Side-chain swaps in a minibinder against a plant glutathione S-transferase

The surface covered by the binder was a largely helical face of a glutathione S-transferase from Pentapetalae, where aromatic and aliphatic side chains lay alongside several basic ones. All structures and effects described here were computed predictions, unverified by experiment.

The target had this sequence: MGSFMAAWKDGEEREKAIESAQESFAFLEKLIQGKKYFSGEDGIGYLDLALGWIPLCLDIMEEVGGIKLVDAEKFPSLLEWAHNFAEIPLIKERFPPRDALANYFHKIVGLKRSKK

The 94-residue minibinder began as: SNIAEESESIFEEAPRITDQILLLAVNGSKDKKKKRRVKRKLRRLLRRAKAPGPEAWVIILAFKLQLEVAREVFPTKRQKEILDEYLDDIDKAQ

Structure prediction before any mutation:
Amino acid sequence: MGSFMAAWKDGEEREKAIESAQESFAFLEKLIQGKKYFSGEDGIGYLDLALGWIPLCLDIMEEVGGIKLVDAEKFPSLLEWAHNFAEIPLIKERFPPRDALANYFHKIVGLKRSKK
Amino acid sequence: SNIAEESESIFEEAPRITDQILLLAVNGSKDKKKKRRVKRKLRRLLRRAKAPGPEAWVIILAFKLQLEVAREVFPTKRQKEILDEYLDDIDKAQ
Repeated sequence: MGSFMAAWKDGEEREKAIESAQESFAFLEKLIQGKKYFSGEDGIGYLDLALGWIPLCLDIMEEVGGIKLVDAEKFPSLLEWAHNFAEIPLIKERFPPRDALANYFHKIVGLKRSKK
Repeated sequence: SNIAEESESIFEEAPRITDQILLLAVNGSKDKKKKRRVKRKLRRLLRRAKAPGPEAWVIILAFKLQLEVAREVFPTKRQKEILDEYLDDIDKAQ
């Protein structure tokens, strides 16, 4: 969740939020190695669902915030998991419209930055 | 503005509440006190999400997806019943 805060921060606070998020992703990268899902080989479970915000929101947040939180060079297994999770039919058919999420994040970032 | 601050607060809280619901459901929790506490948190969040406008509700729907998929994936009737209690609250708040 620290990754969400980086998108509306600047300066030192932004850099600290990025570092915090990347420490969490490094832990998840180690945990997902050798597995298709966090629950194992046969399907998603509790942890996969609790982390479902990553494939739902993260690439939009990176785009809107102009940041890179999940670097493919550092977190290849986590990104592979995110792709596999998003392609599960139950999840894919229920994804919210990308434009609606993007508009939401643009509004927040725009309103936060206009205060400066 | 206040809209941006409230929207940010909703975005921070929704995943925390969602995770608490998922944990209660996956464990088939019989702890009525804990379930009631999480239900109050959810209802407060839903009321707050209606006030700033329709874009905050998009966040609620994004996290509702995780509960809906959990309902399909979690194997026992008990787990599904727990999820239904919270999904019903979200549906009623629309």

Its first and third helices supplied most of the contacts. Each step altered the running best, initially this starting design, and only swaps that improved on it were carried forward.

Relative to the starting design, tryptophan in place of Leu22 made a far poorer predicted binder. The leucine, on the first helix, had rested against the target's Tyr46, Leu49 and Ala50. The variant could not be placed reliably on the target, perhaps because an indole was too large for this site.

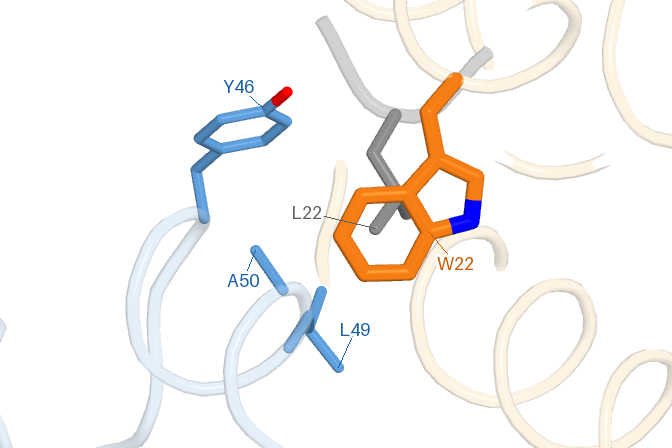
Tryptophan in place of Leu22 near target Tyr46, Leu49 and Ala50, with the old side chain gray, the new one orange and target residues blue. In every panel, a dashed line is a polar contact in that particular model; the discussion ignores those that don't recur across predictions.

Leucine in place of Ile59 was predicted to stand level with the running best. Both isomers reached from the third helix to the target's Tyr104, suggesting that this contact tolerated either branching pattern.

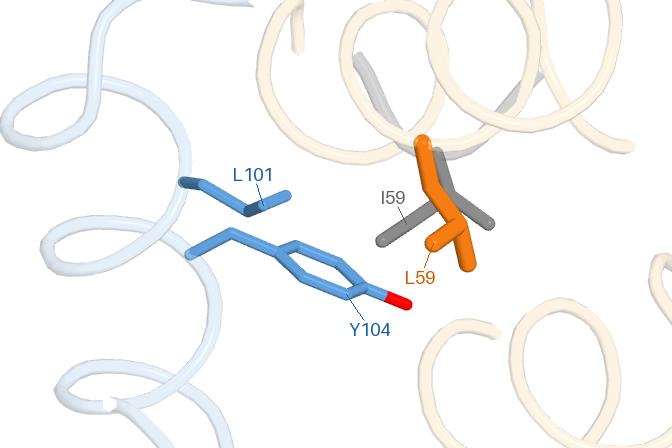
Leucine in place of Ile59, with target Leu101 and Tyr104.

With leucine in place of Val26, the binder was expected to hold the target just as strongly. The longer side chain met the target's Tyr46 from the first helix, as valine had, and found no additional partner.

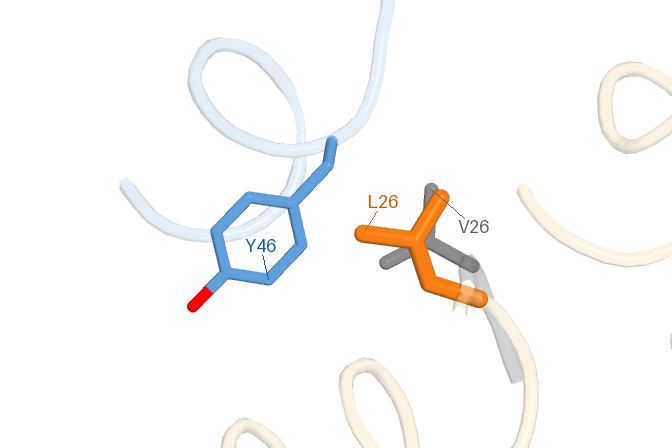
Leucine in place of Val26, beside target Tyr46.

Owing to glycine in place of Leu22 and glutamine in place of Glu72, the modelled complex weakened greatly. Leu22 had touched the target's Tyr46, Leu49 and Ala50, and Glu72, on the third helix, its Leu90; afterwards no dependable binding arrangement emerged. Glycine removes nonpolar packing and tends to loosen helices, a plausible cause, although neither swap was tried alone.

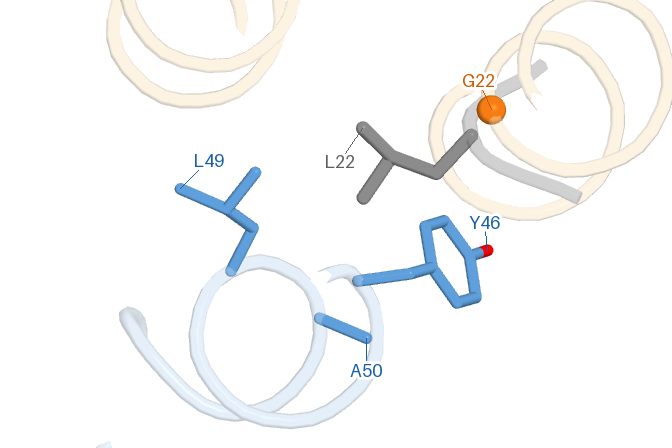
Glycine in place of Leu22, with target Tyr46, Leu49 and Ala50.

The variant with aspartate in place of Glu5 looked neither better nor worse in the prediction. This first-helix carboxylate kept its salt bridge to the target's Lys115 and added one to Lys112, to no evident benefit, possibly because water competes for exposed charges.

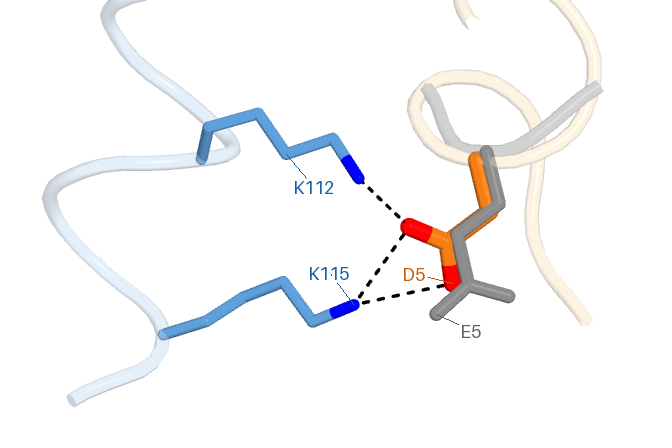
Aspartate in place of Glu5, near target Lys112 and Lys115.

Set against the running best, isoleucine in place of Val69 was computed to be equivalent. Either third-helix residue nestled against the target's Leu49, Leu90 and Ile91, although the swap cost the binder's Leu22 its contact with target Ala50.

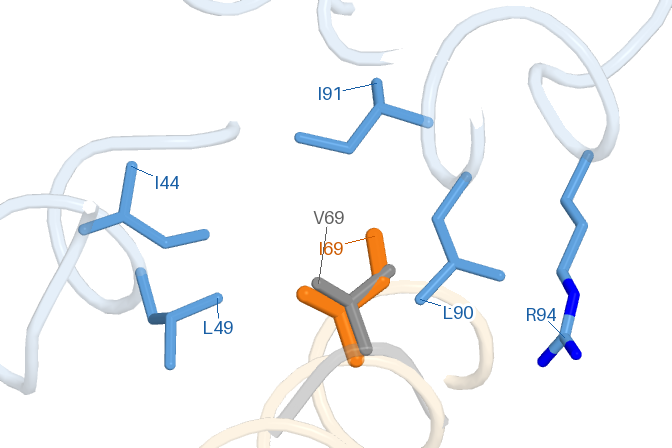
Isoleucine in place of Val69, among target Ile44, Leu49, Leu90, Ile91 and Arg94.

Glutamate in place of Leu23 made the design a poorer predicted binder than the running best. The first-helix leucine had leaned on the target's Tyr46, which glutamate only grazed. The binder's Phe74 also lost that tyrosine, while its Gln66 gained a hydrogen bond to the backbone of target Leu49. Reduced nonpolar cover over the ring probably outweighed the new bond.

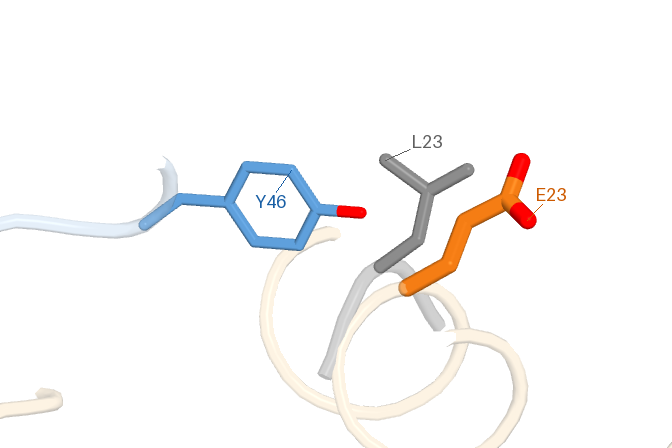
Glutamate in place of Leu23, beside target Tyr46.

The prediction for leucine in place of Ala70 put it far below the running best. Alanine, on the third helix, had scarcely reached the target's Leu49, yet its enlargement left no trustworthy model of the complex. The position may have had little spare room despite its light contact.

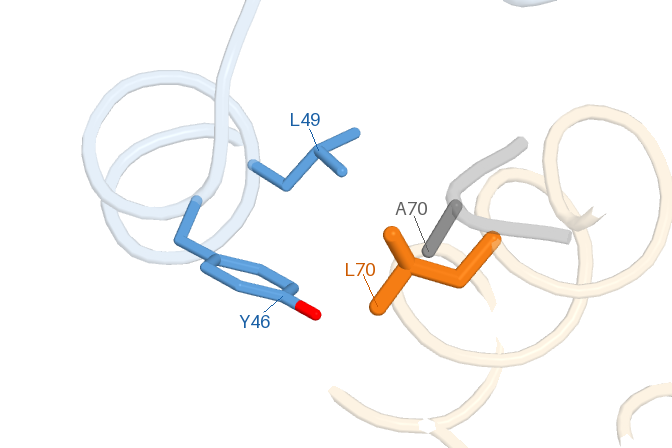
Leucine in place of Ala70, near target Tyr46 and Leu49.

Given tryptophan in place of Leu61, the binder was expected to bind much more strongly. Leucine had made no lasting contact from this third-helix position, whereas tryptophan lay against Pro96 and Pro97 in a target loop. Proline rings pack well on aromatic faces, which likely explained the gain. This variant became the running best.

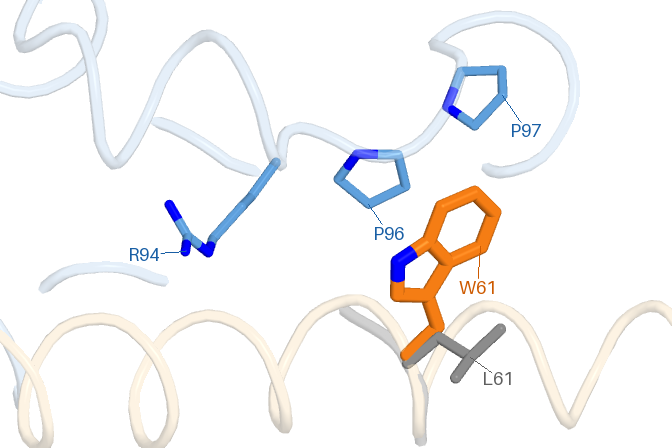
Tryptophan in place of Leu61, with target Arg94, Pro96 and Pro97.

With methionine in place of Ser7, the modelled complex strengthened. This first-helix residue retained its backbone hydrogen bond to the target's Tyr104 and its packing against Tyr104 and Ile108, and now also reached Lys107. A long, flexible, nonpolar side chain presumably covered that helix more fully, and the swap was carried forward.

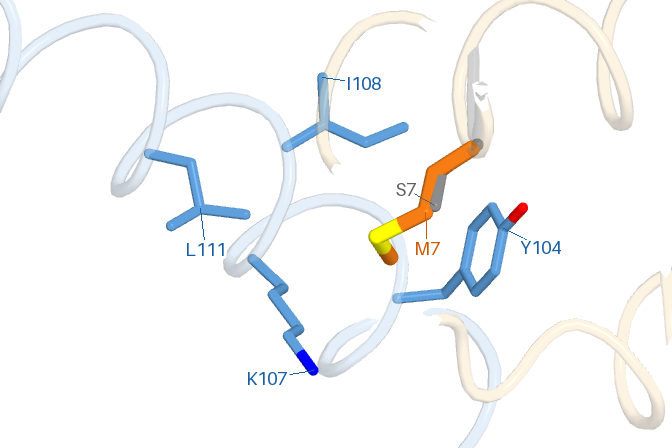
Methionine in place of Ser7, with target Tyr104, Lys107, Ile108 and Leu111.

The variant carrying aspartate in place of Glu12 appeared, by computation, no better or worse than the running best. Both acids touched the target's Met5 from the first helix, and a contact between the binder's Ser1 and target Lys115 disappeared without apparent cost.

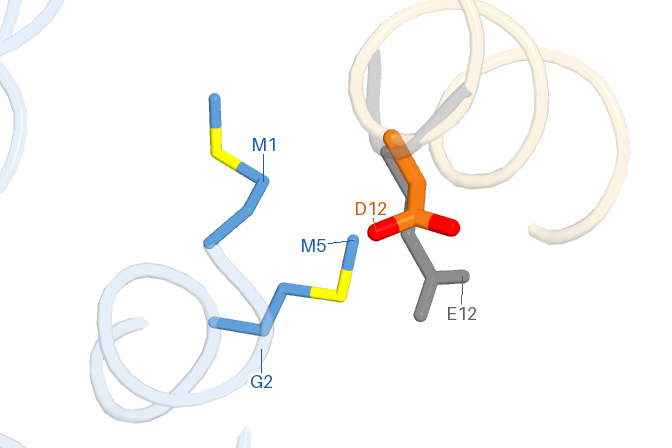
Aspartate in place of Glu12, near target Met1, Gly2 and Met5.

For aspartate in place of Glu72, the predicted comparison came out about even. The shorter side chain nearly let go of the target's Leu90. Elsewhere, the binder's Leu22 lost target Ala50, and its Glu55 lost a salt bridge to Lys107. Perhaps in compensation, the binder's Val58 and Ala62 met target Pro96, and its Gln66 met Leu56.

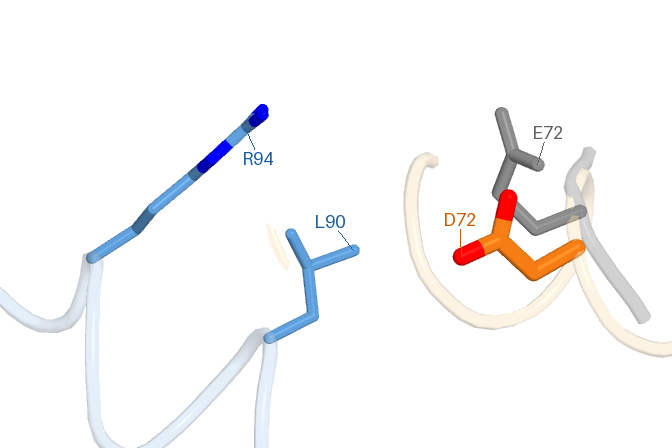
Aspartate in place of Glu72, near target Leu90 and Arg94.

Relative to the running best, alanine in place of Leu65 gave an equivalent predicted binder. This third-helix position kept the target's Arg94 and Phe95 but lost Ile91. The binder's Val58 and Ala62 gained target Pro96 and its Gln66 gained Phe95, while its Phe11 and Phe63 parted from target Met61 and Trp53, respectively. Packing seemed to have been redistributed with little net effect.

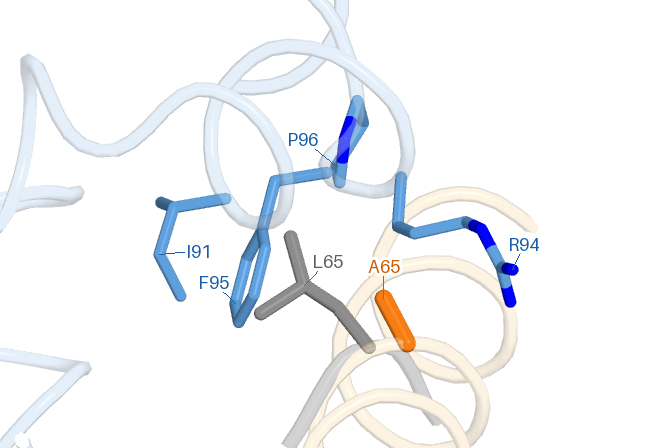
Alanine in place of Leu65, with target Ile91, Arg94, Phe95 and Pro96.

Valine in place of Phe63, together with phenylalanine in place of Gln66, was computed to stand above the running best. On the third helix, valine preserved the contact with target Trp53. Glutamine had only brushed the target, whereas phenylalanine settled against its Gly52, Trp53, Leu56 and Phe85. The binder's Phe11, Ala14 and Pro15 also closed around Trp53, although its Ser1, Phe11 and Glu55 lost target Lys115, Met61 and Lys107, respectively. Relocating the aromatic bulk may have fitted this nonpolar patch better, but neither swap could be credited alone. Both were kept.

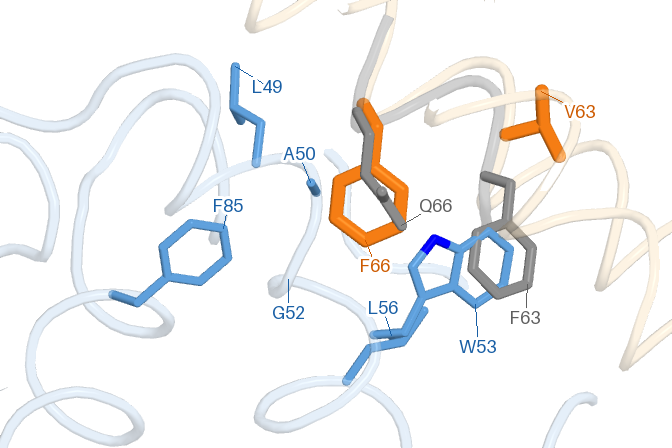
Valine in place of Phe63 and phenylalanine in place of Gln66, with target Gly52, Trp53, Leu56 and Phe85.

With tryptophan in place of Glu8 and aspartate in place of Glu55, the binder was expected to bind about as strongly. Glu8, on the first helix, had touched the target's Met5, hydrogen-bonded to its Trp8 and formed a salt bridge with its Lys112. The new indole traded those polar bonds for packing against target Phe4, Met5, Trp8, Phe105 and Ile108. Nearby, the binder's Ala4 and Glu5 gained contacts while its Phe11 and Glu12 lost some. Either acid at loop position 55 merely skimmed target Tyr104. Gains and losses may have cancelled.

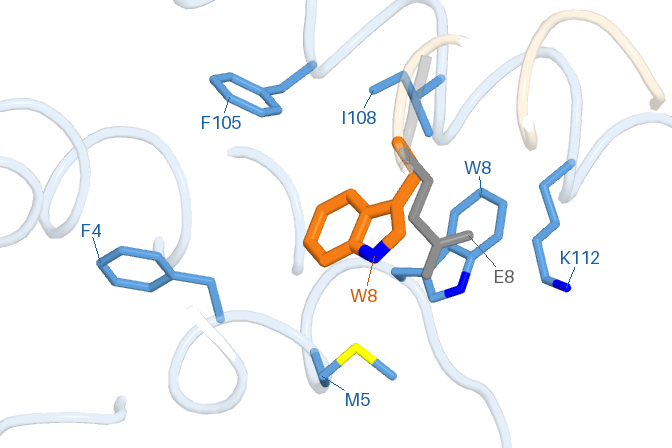
Tryptophan in place of Glu8, with target Phe4, Met5, Trp8, Phe105, Ile108 and Lys112.

Methionine in place of Phe66 left the modelled complex about as strong as before. It retained the target's Gly52 and Trp53 but gave up Leu56 and Phe85, suggesting that an aromatic ring was not essential here. Phenylalanine stayed.

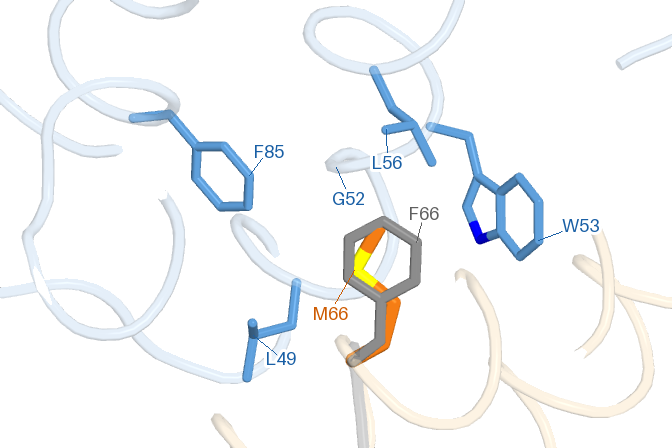
Methionine in place of Phe66, with target Leu49, Gly52, Trp53, Leu56 and Phe85.

The best design overall carried Met7, Trp61, Val63 and Phe66. Its interface was modelled with confidence, and it was predicted to bind far better than the start.

Its sequence was: SNIAEEMESIFEEAPRITDQILLLAVNGSKDKKKKRRVKRKLRRLLRRAKAPGPEAWVIIWAVKLFLEVAREVFPTKRQKEILDEYLDDIDKAQ

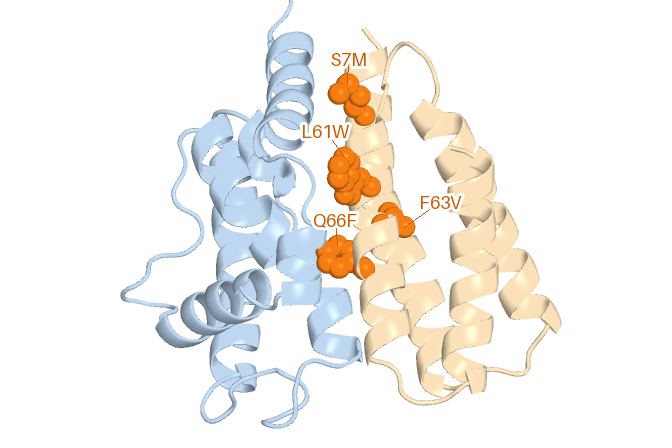
The whole final complex, with the target pale blue, the binder pale orange and side chains differing from the start as orange spheres.

Taken together, the predictions favored broader nonpolar coverage in three places on this target. They preferred tryptophan at binder position 61, which in the final model lay over target Pro96 and Pro97 and hydrogen-bonded to the backbone of Arg94. They also preferred methionine at position 7, against target Tyr104, Lys107 and Ile108, and valine at 63 paired with phenylalanine or methionine at 66, around target Trp53.

Near the target's Tyr46 and Leu49, the predictions favored keeping the binder's Leu22, Leu23 and Ala70. The changes to avoid were added bulk at 22 or 70, a negative charge at 23 and probably glycine at 22. Conservative swaps at binder positions 5, 12, 26, 59, 69 and 72, and alanine at 65, were tolerated but brought no predicted advantage.